Design review of a minibinder against a DUF4440 domain-containing protein

The target is a DUF4440 domain-containing protein, with this sequence: MKAKILGLFLLTMIVQSSYAQQPPTETIKTSTNKSPEQKEIINLSKQKWDWMADKNVDSLNVLFDDKCMFTHMGGTWGKTPELATIKSGGIWYKKAEVYSVSVNLFNNNNTAILLNDIDLVAVVGGREVTNPFMVTEVYIKENGKWKMAQLTFSHLMRSVKMKNHDSNNNTQ

The starting binder is: DKEKKVEKAVEKAEAMLKKAFEELEKNKGGDDDDDDEYDFMIWDLAMRLRQKVMEALEDLADDEE

Backbone model:
Amino acid sequence: MKAKILGLFLLTMIVQSSYAQQPPTETIKTSTNKSPEQKEIINLSKQKWDWMADKNVDSLNVLFDDKCMFTHMGGTWGKTPELATIKSGGIWYKKAEVYSVSVNLFNNNNTAILLNDIDLVAVVGGREVTNPFMVTEVYIKENGKWKMAQLTFSHLMRSVKMKNHDSNNNTQ
Amino acid sequence: DKEKKVEKAVEKAEAMLKKAFEELEKNKGGDDDDDDEYDFMIWDLAMRLRQKVMEALEDLADDEE
């Protein structure tokens, strides 16, 4: 049977009912008034996506902590392989469309955890693909400067929002 | 020097992954038109293959030390 790995995934996605959820009223949609440190982290995360799309490894090298780890489905690798991968385009993080972002601060505002719900357009293995992720970014402040210490992609079960088929169901 | 070795190894790994994808697509028979499931499968396979290659290359680099 040309069976469908696809059919199995489709059944899983149908079971994930992501419709009509009633979010808590406004409250955590990033929610509350953001502190200056939270705004700074949100801006860094946006710059990071832009630098990754531009393959600006010089700026990324400054942002990524030397111990930064990058976790994708099935594995984790460090800063040097990630920068080489970005530079070569082995993973081209071509565009991150961010739908929501939250930041929590810890350790006397010296540690930040940012979550962003995105659709990622990426080129991998010569193929352009778009997938929905919740992406976790951990930042640590060292000598007065923020460095990213972890980037983790968690694939979501929702459909991508960028594709035309779903962009205007309009109801939710 | 160590950084250059890693960059070269990453480039080789990426060429191997690209070739593997080309072979997989020849063998699928053309039934893969559901964009969301295809996009997930491609991403998943790329990450798993890349991870395995990176682990093997790190082992080789450590041995050269």

All structures and effects on binding described here are predicted by computation rather than measured in a laboratory.

Round 1 swaps the binder's Glu14 to Gly and Phe40 to Ile, and ranks worse than the start. Glu14 hydrogen-bonds to target Ser88, while Phe40 rests against target Met73 and His155. Glycine cannot make that side-chain bond and tends to loosen a helix, and isoleucine lacks the broad ring. Either could matter, but the variant cannot be placed reliably on the target. The start remains the current lead.

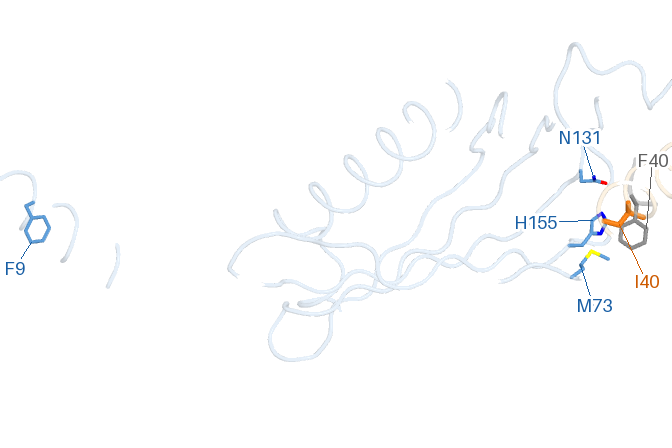
Phe40 to Ile near target Met73, Asn131 and His155, with the old side chain in gray, the new one in orange and target residues in blue. In every panel, a dashed line is a polar contact in that particular model; only those that persist from model to model count as bonds in the text.

Round 2 tries Asp36 to Asn and Ala46 to Ile, a pair that is expected to hurt. Asparagine removes the charge behind a salt bridge to target Lys163, and isoleucine may crowd the spot where the small Ala46 meets target Val124. With no dependable model of the new complex, both explanations are inferences.

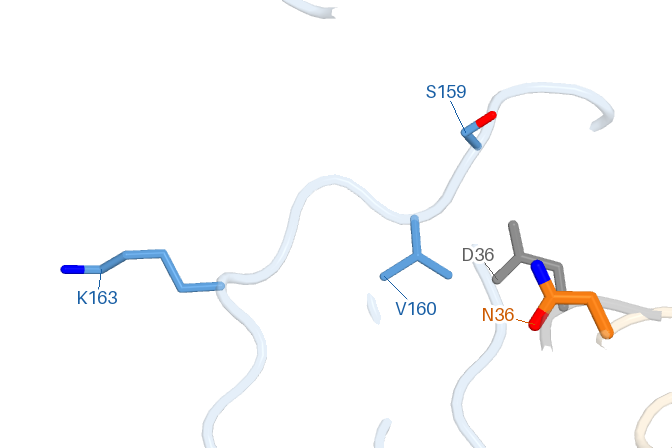
Asp36 to Asn, with target Ser159, Val160 and Lys163.

In round 3, with Glu37 to Gln, Gln51 to Gly and Glu58 to Asp, predicted binding is reduced. Of the original residues, only Gln51 steadily engages the target, lying against its Gly74 and Gly75 and hydrogen-bonding to the backbone of its Thr76. The cost could come from losing those contacts or from weakening the binder's second helix. The variant's position on the target is uncertain.

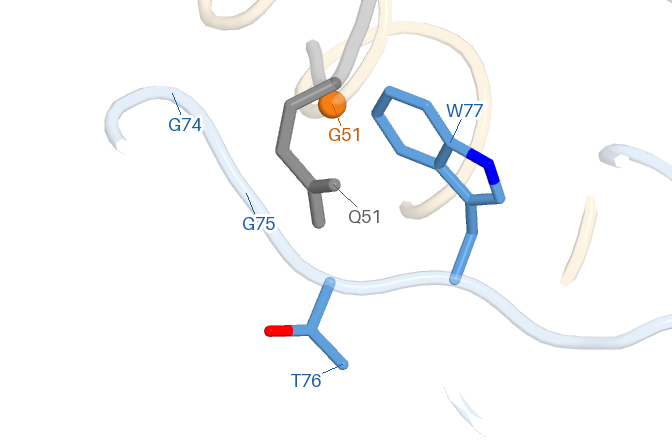
Gln51 to Gly beside the target stretch from Gly74 to Trp77.

Round 4 swaps Lys18 to Tyr and Asp39 to Phe, and ranks worse. Lys18 only grazes target Gly125, but Asp39 touches target Val129 and hydrogen-bonds to the backbone of target Thr130. A phenyl ring cannot replace that bond, which makes position 39 the likelier cause, though no clear bound arrangement emerges to confirm it.

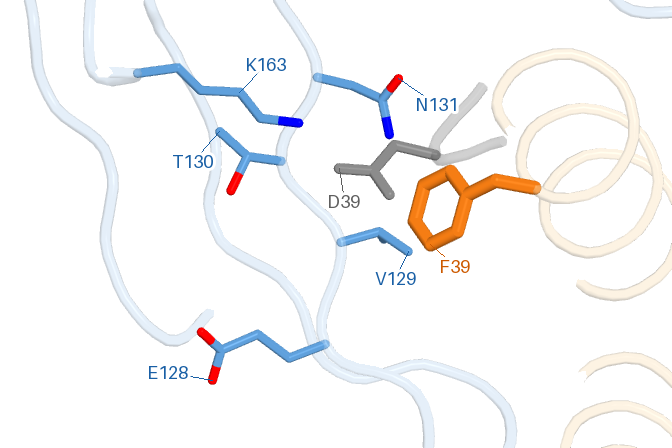
Asp39 to Phe, overlaid on the earlier design's pose, near target Val129, Thr130 and Asn131.

Round 5 combines Gly29 to Leu, Asp36 to Ala and Phe40 to Met, which together are expected to hurt. Gly29 sits in a binder loop with no lasting target contact. The other swaps remove the charge facing target Lys163 and the ring against target Met73 and His155. The modelled complex is too uncertain to separate these effects, and the start is still the current lead.

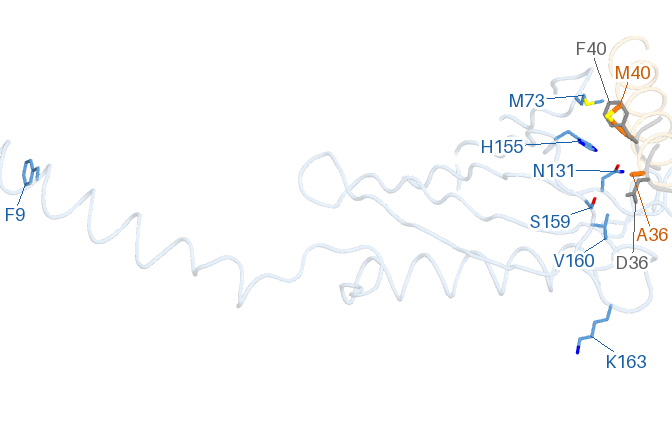
Phe40 to Met and Asp36 to Ala, with target Met73, Asn131, His155 and Lys163.

Round 6 swaps Glu14 to Tyr, Glu37 to Gln and Asp44 to Lys. It ranks better and becomes the current lead. Tyr14 gives up the hydrogen bond to target Ser88 and spreads across target Thr85, Gly90 and Ile91. Lys44 touches target Met73, as the aspartate does, and position 37 stays out of the interface. The binder also shifts: its Glu7 gains a salt bridge to target Lys87, its Asp36 leaves target Lys163, and its Trp43 leaves target Leu120 and Ala122. Broader packing by tyrosine is a plausible benefit, but no single swap can take the credit.

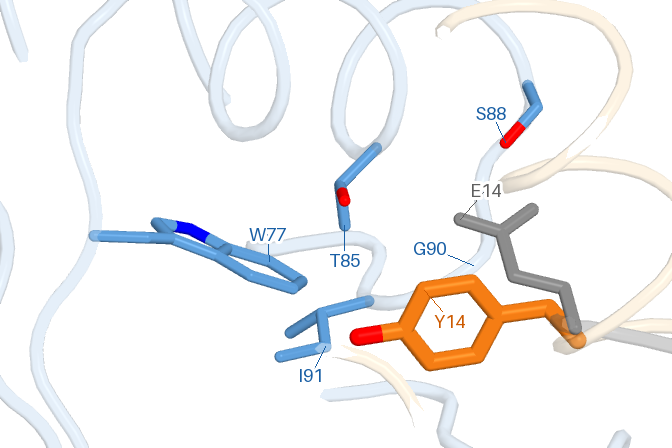
Glu14 to Tyr among target Thr85, Ser88, Gly90 and Ile91.

Round 7, Glu7 to Gln with Phe40 to Tyr, leaves predicted binding about unchanged, so neither swap is kept. Gln7 stays against target Ala84 but loses the salt bridge to target Lys87. Tyr40 preserves the packing against target Met73 and His155, and its backbone still hydrogen-bonds to target Asn131. Unless the effects cancel, that salt bridge seems dispensable and either ring suits position 40.

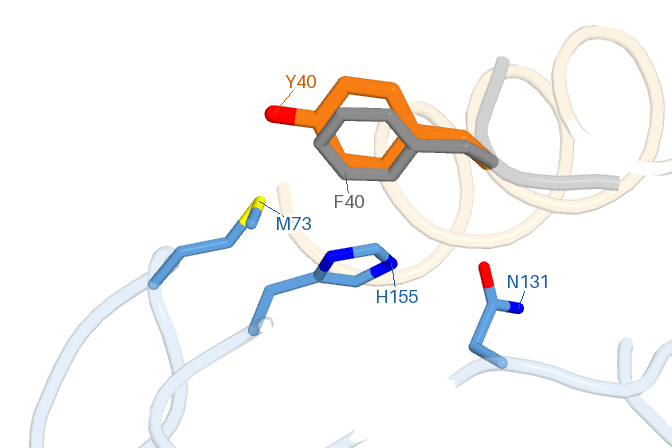
Phe40 to Tyr, with target Met73, Asn131 and His155.

Round 8 swaps Val10 to Ala and Phe40 to Leu, and ranks worse. Alanine offers less surface where Val10 meets target Ala84 and Thr85, and leucine removes the flat face against target Met73 and His155. The new contacts cannot be modelled with confidence. Isoleucine, methionine and leucine at position 40 all appear in such variants, suggesting a need for an aromatic ring, although each comes with other swaps.

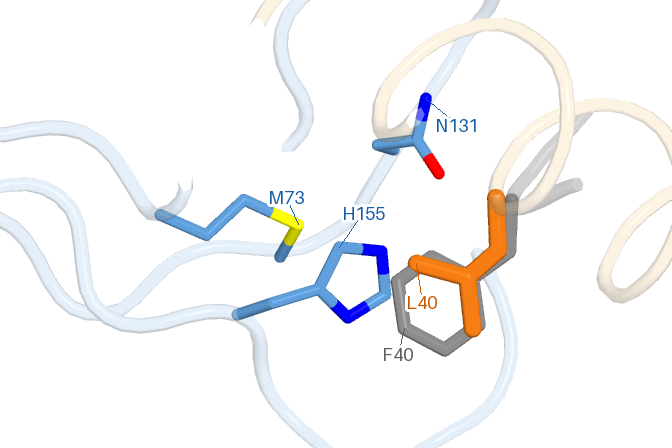
Phe40 to Leu, with target Met73, Asn131 and His155.

With Phe21 to Val and Arg50 to Ile in round 9, predicted binding is improved, and both join the current lead. Arg50 touches target His72 and Trp77, hydrogen-bonds to the backbone of target Gly75 and forms a salt bridge with target Glu82. Ile50 instead nestles against target Trp77 and Ile91, a nonpolar patch that may prefer hydrocarbon to a partly buried charge. Nearby, binder Met47 gains contact with target Ile91, and binder Met54 with target Pro81. Val21 keeps target Gly125 but no longer reaches target Val124 or Arg127, so the contacts point more readily to position 50, without proving it.

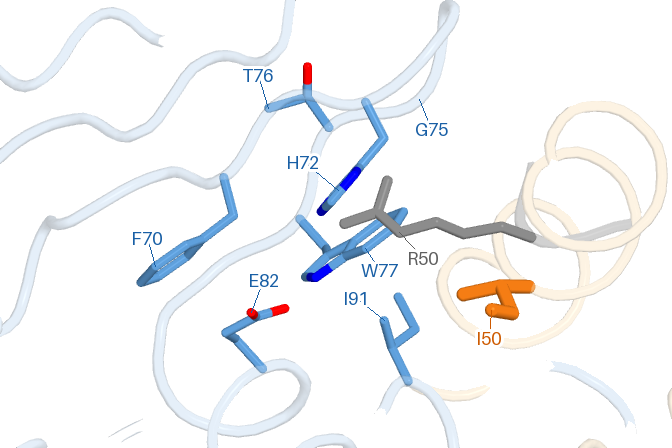
Arg50 to Ile among target His72, Gly75, Trp77, Glu82 and Ile91.

Round 10 swaps Tyr14 to Lys and Met54 to Phe. The pair is expected to help and is carried forward. Lys14 stays against target Gly90 and trades tyrosine's hydrogen bond to target Thr85 for one to the backbone of target Ser88. Phe54 has the same partners as methionine, target Trp77 and Pro81, whose rings may fit better against another ring. Binder Asp36 also regains its salt bridge to target Lys163, so the gain has several possible sources.

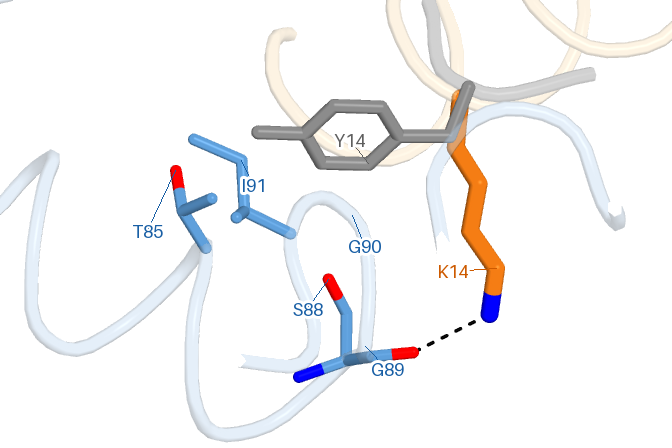
Tyr14 to Lys, with target Thr85, Ser88, Gly89, Gly90 and Ile91.

Round 11 makes one swap, Gln51 to Gly, which ranks better and enters the current lead. Glutamine lies against target Gly74 and Gly75, whereas glycine only brushes target Gly74 and Trp77. The contacts do not explain the gain, though removing a side chain may ease a tight approach to the target backbone. The same swap appears in round 3, but with two companions and in a design where Gln51 still hydrogen-bonds to target Thr76.

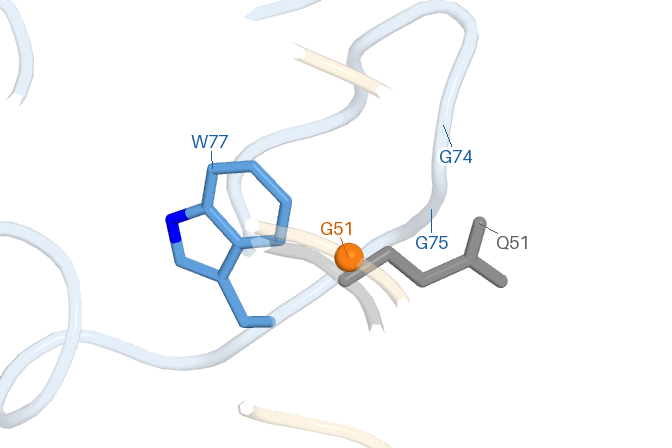
Gln51 to Gly beside target Gly74, Gly75 and Trp77.

Round 12 tries Val10 to Ser and Phe54 to Leu, and predicted binding is reduced. Ser10 loses valine's contact with target Thr85 but hydrogen-bonds to target Ser88 and the backbone of target Ala84. Leu54 still meets target Trp77 and Pro81 and adds target Thr85, while binder Val6 slips off target Pro81. The new hydrogen bonds apparently do not make up for giving up the valine and the ring.

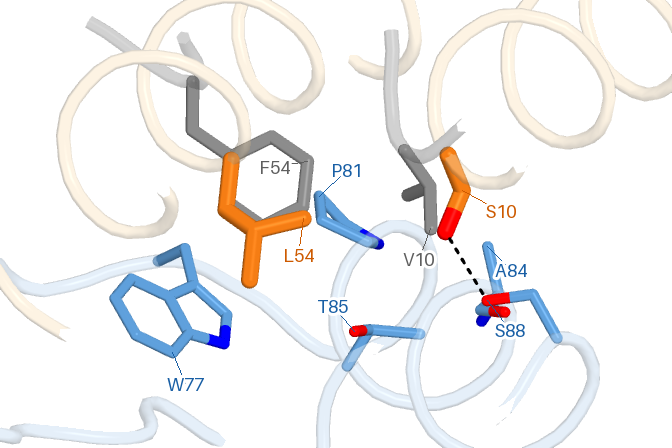
Val10 to Ser and Phe54 to Leu, with target Trp77, Pro81, Ala84, Thr85 and Ser88.

Round 13 swaps Lys2 to Glu and Ile50 to Phe. It ranks about level with the current lead, which stays. Position 2 has no steady target partner either way. Phe50 retains target Trp77 and Ile91 and extends to target Thr85 and Gly90, so the patch seems to have room for a larger nonpolar group without rewarding it.

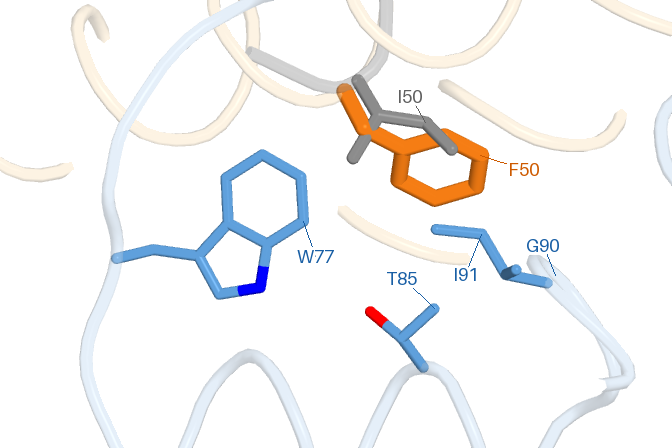
Ile50 to Phe among target Trp77, Thr85, Gly90 and Ile91.

Round 14 brings Leu17 to Phe, Lys18 to Tyr and Phe54 to His, a set that is expected to hurt. Phe17 keeps target Gly125 but loses target Val124, and position 18 remains peripheral. His54 stays against target Trp77 and Pro81 and adds a hydrogen bond to target Thr85. However, binder Val6 loses target Thr80 and Pro81, and binder Val10 loses target Ala84. Poorer seating of the first helix or the more polar ring at 54 could be responsible.

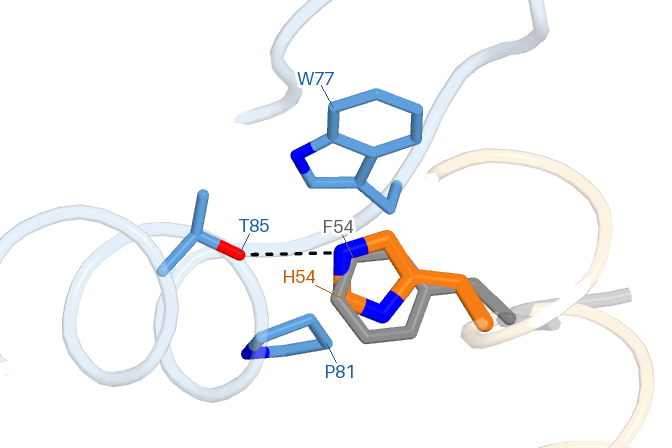
Phe54 to His, with target Trp77, Pro81 and Thr85.

Round 15 tests Lys2 to Glu alone. Predicted binding is essentially unchanged, and the swap is not kept. Neither side chain engages the target, and the result suggests that Ile50 to Phe in round 13 is also close to neutral.

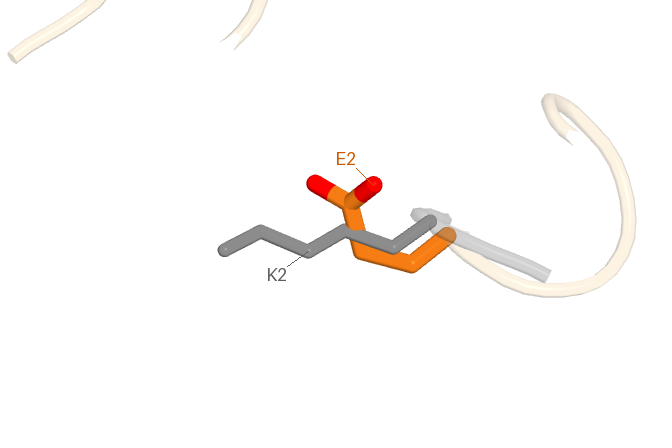
Lys2 to Glu, with no target residue near enough to draw.

Round 16 swaps Ile42 to Glu and Met47 to Thr, and ranks far worse. Glu42 reaches target Arg127 but puts a charge against the nonpolar target Val129, isoleucine's partner. Thr47 keeps target His72 and hydrogen-bonds to the backbone of target Gly74, yet loses methionine's contacts with target Met73 and Ile91. Both swaps put polar groups at hydrophobic contacts, which probably explains the large drop, though their shares are unknown.

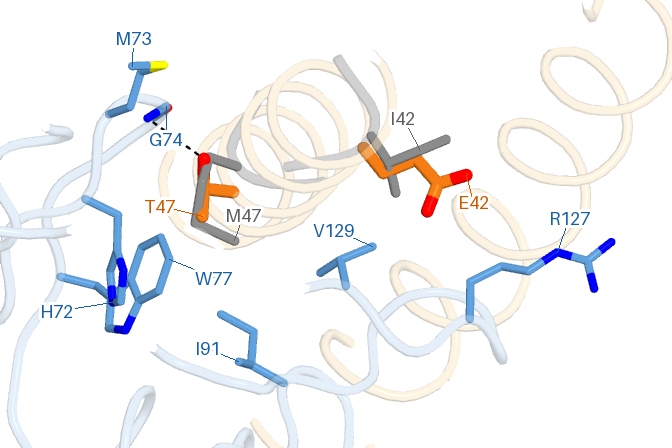
Met47 to Thr and Ile42 to Glu, with target His72, Met73, Gly74, Ile91, Arg127 and Val129.

The best design is the one from round 11, which ranks far better than the start. It carries Glu14 to Lys, Phe21 to Val, Glu37 to Gln, Asp44 to Lys, Arg50 to Ile, Gln51 to Gly and Met54 to Phe, and its interface is predicted with confidence.

Its sequence is: DKEKKVEKAVEKAKAMLKKAVEELEKNKGGDDDDDDQYDFMIWKLAMRLIGKVFEALEDLADDEE

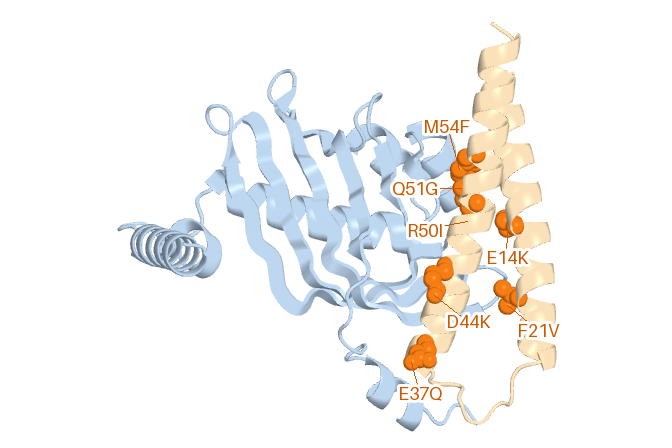
The whole final complex, with the target in pale blue, the binder in pale orange and side chains that differ from the start as orange spheres.

The predictions favor a largely hydrophobic face on the binder's second helix. That means an aromatic ring at 40 against target Met73 and His155, isoleucine at 42 against target Val129, and a long nonpolar side chain at 47 reaching target Met73 and Ile91. Around target Trp77, they favor isoleucine or phenylalanine at 50, glycine at 51 in this setting, and phenylalanine at 54. Binder Trp43, never swapped, sits among target Ile91, Leu120, Val124 and Phe133. On the first helix, Val6 and Val10 cover the target helix from Thr80 to Thr85, and Leu17 meets target Val124.

Around that core, the favored design keeps polar residues with specific partners: Lys14 with the backbone of target Ser88, Asp36 with target Lys163, and Asp39 with target Arg127 and the backbone of target Thr130. The predictions argue against losing the ring at 40, shrinking Val10, or trading nonpolar packing at 10, 42, 47 or 54 for polar groups, even where a new hydrogen bond appears. Most of these preferences are inferred from combined swaps, and only the gain from Gly51 and the indifference of position 2 are seen in isolation.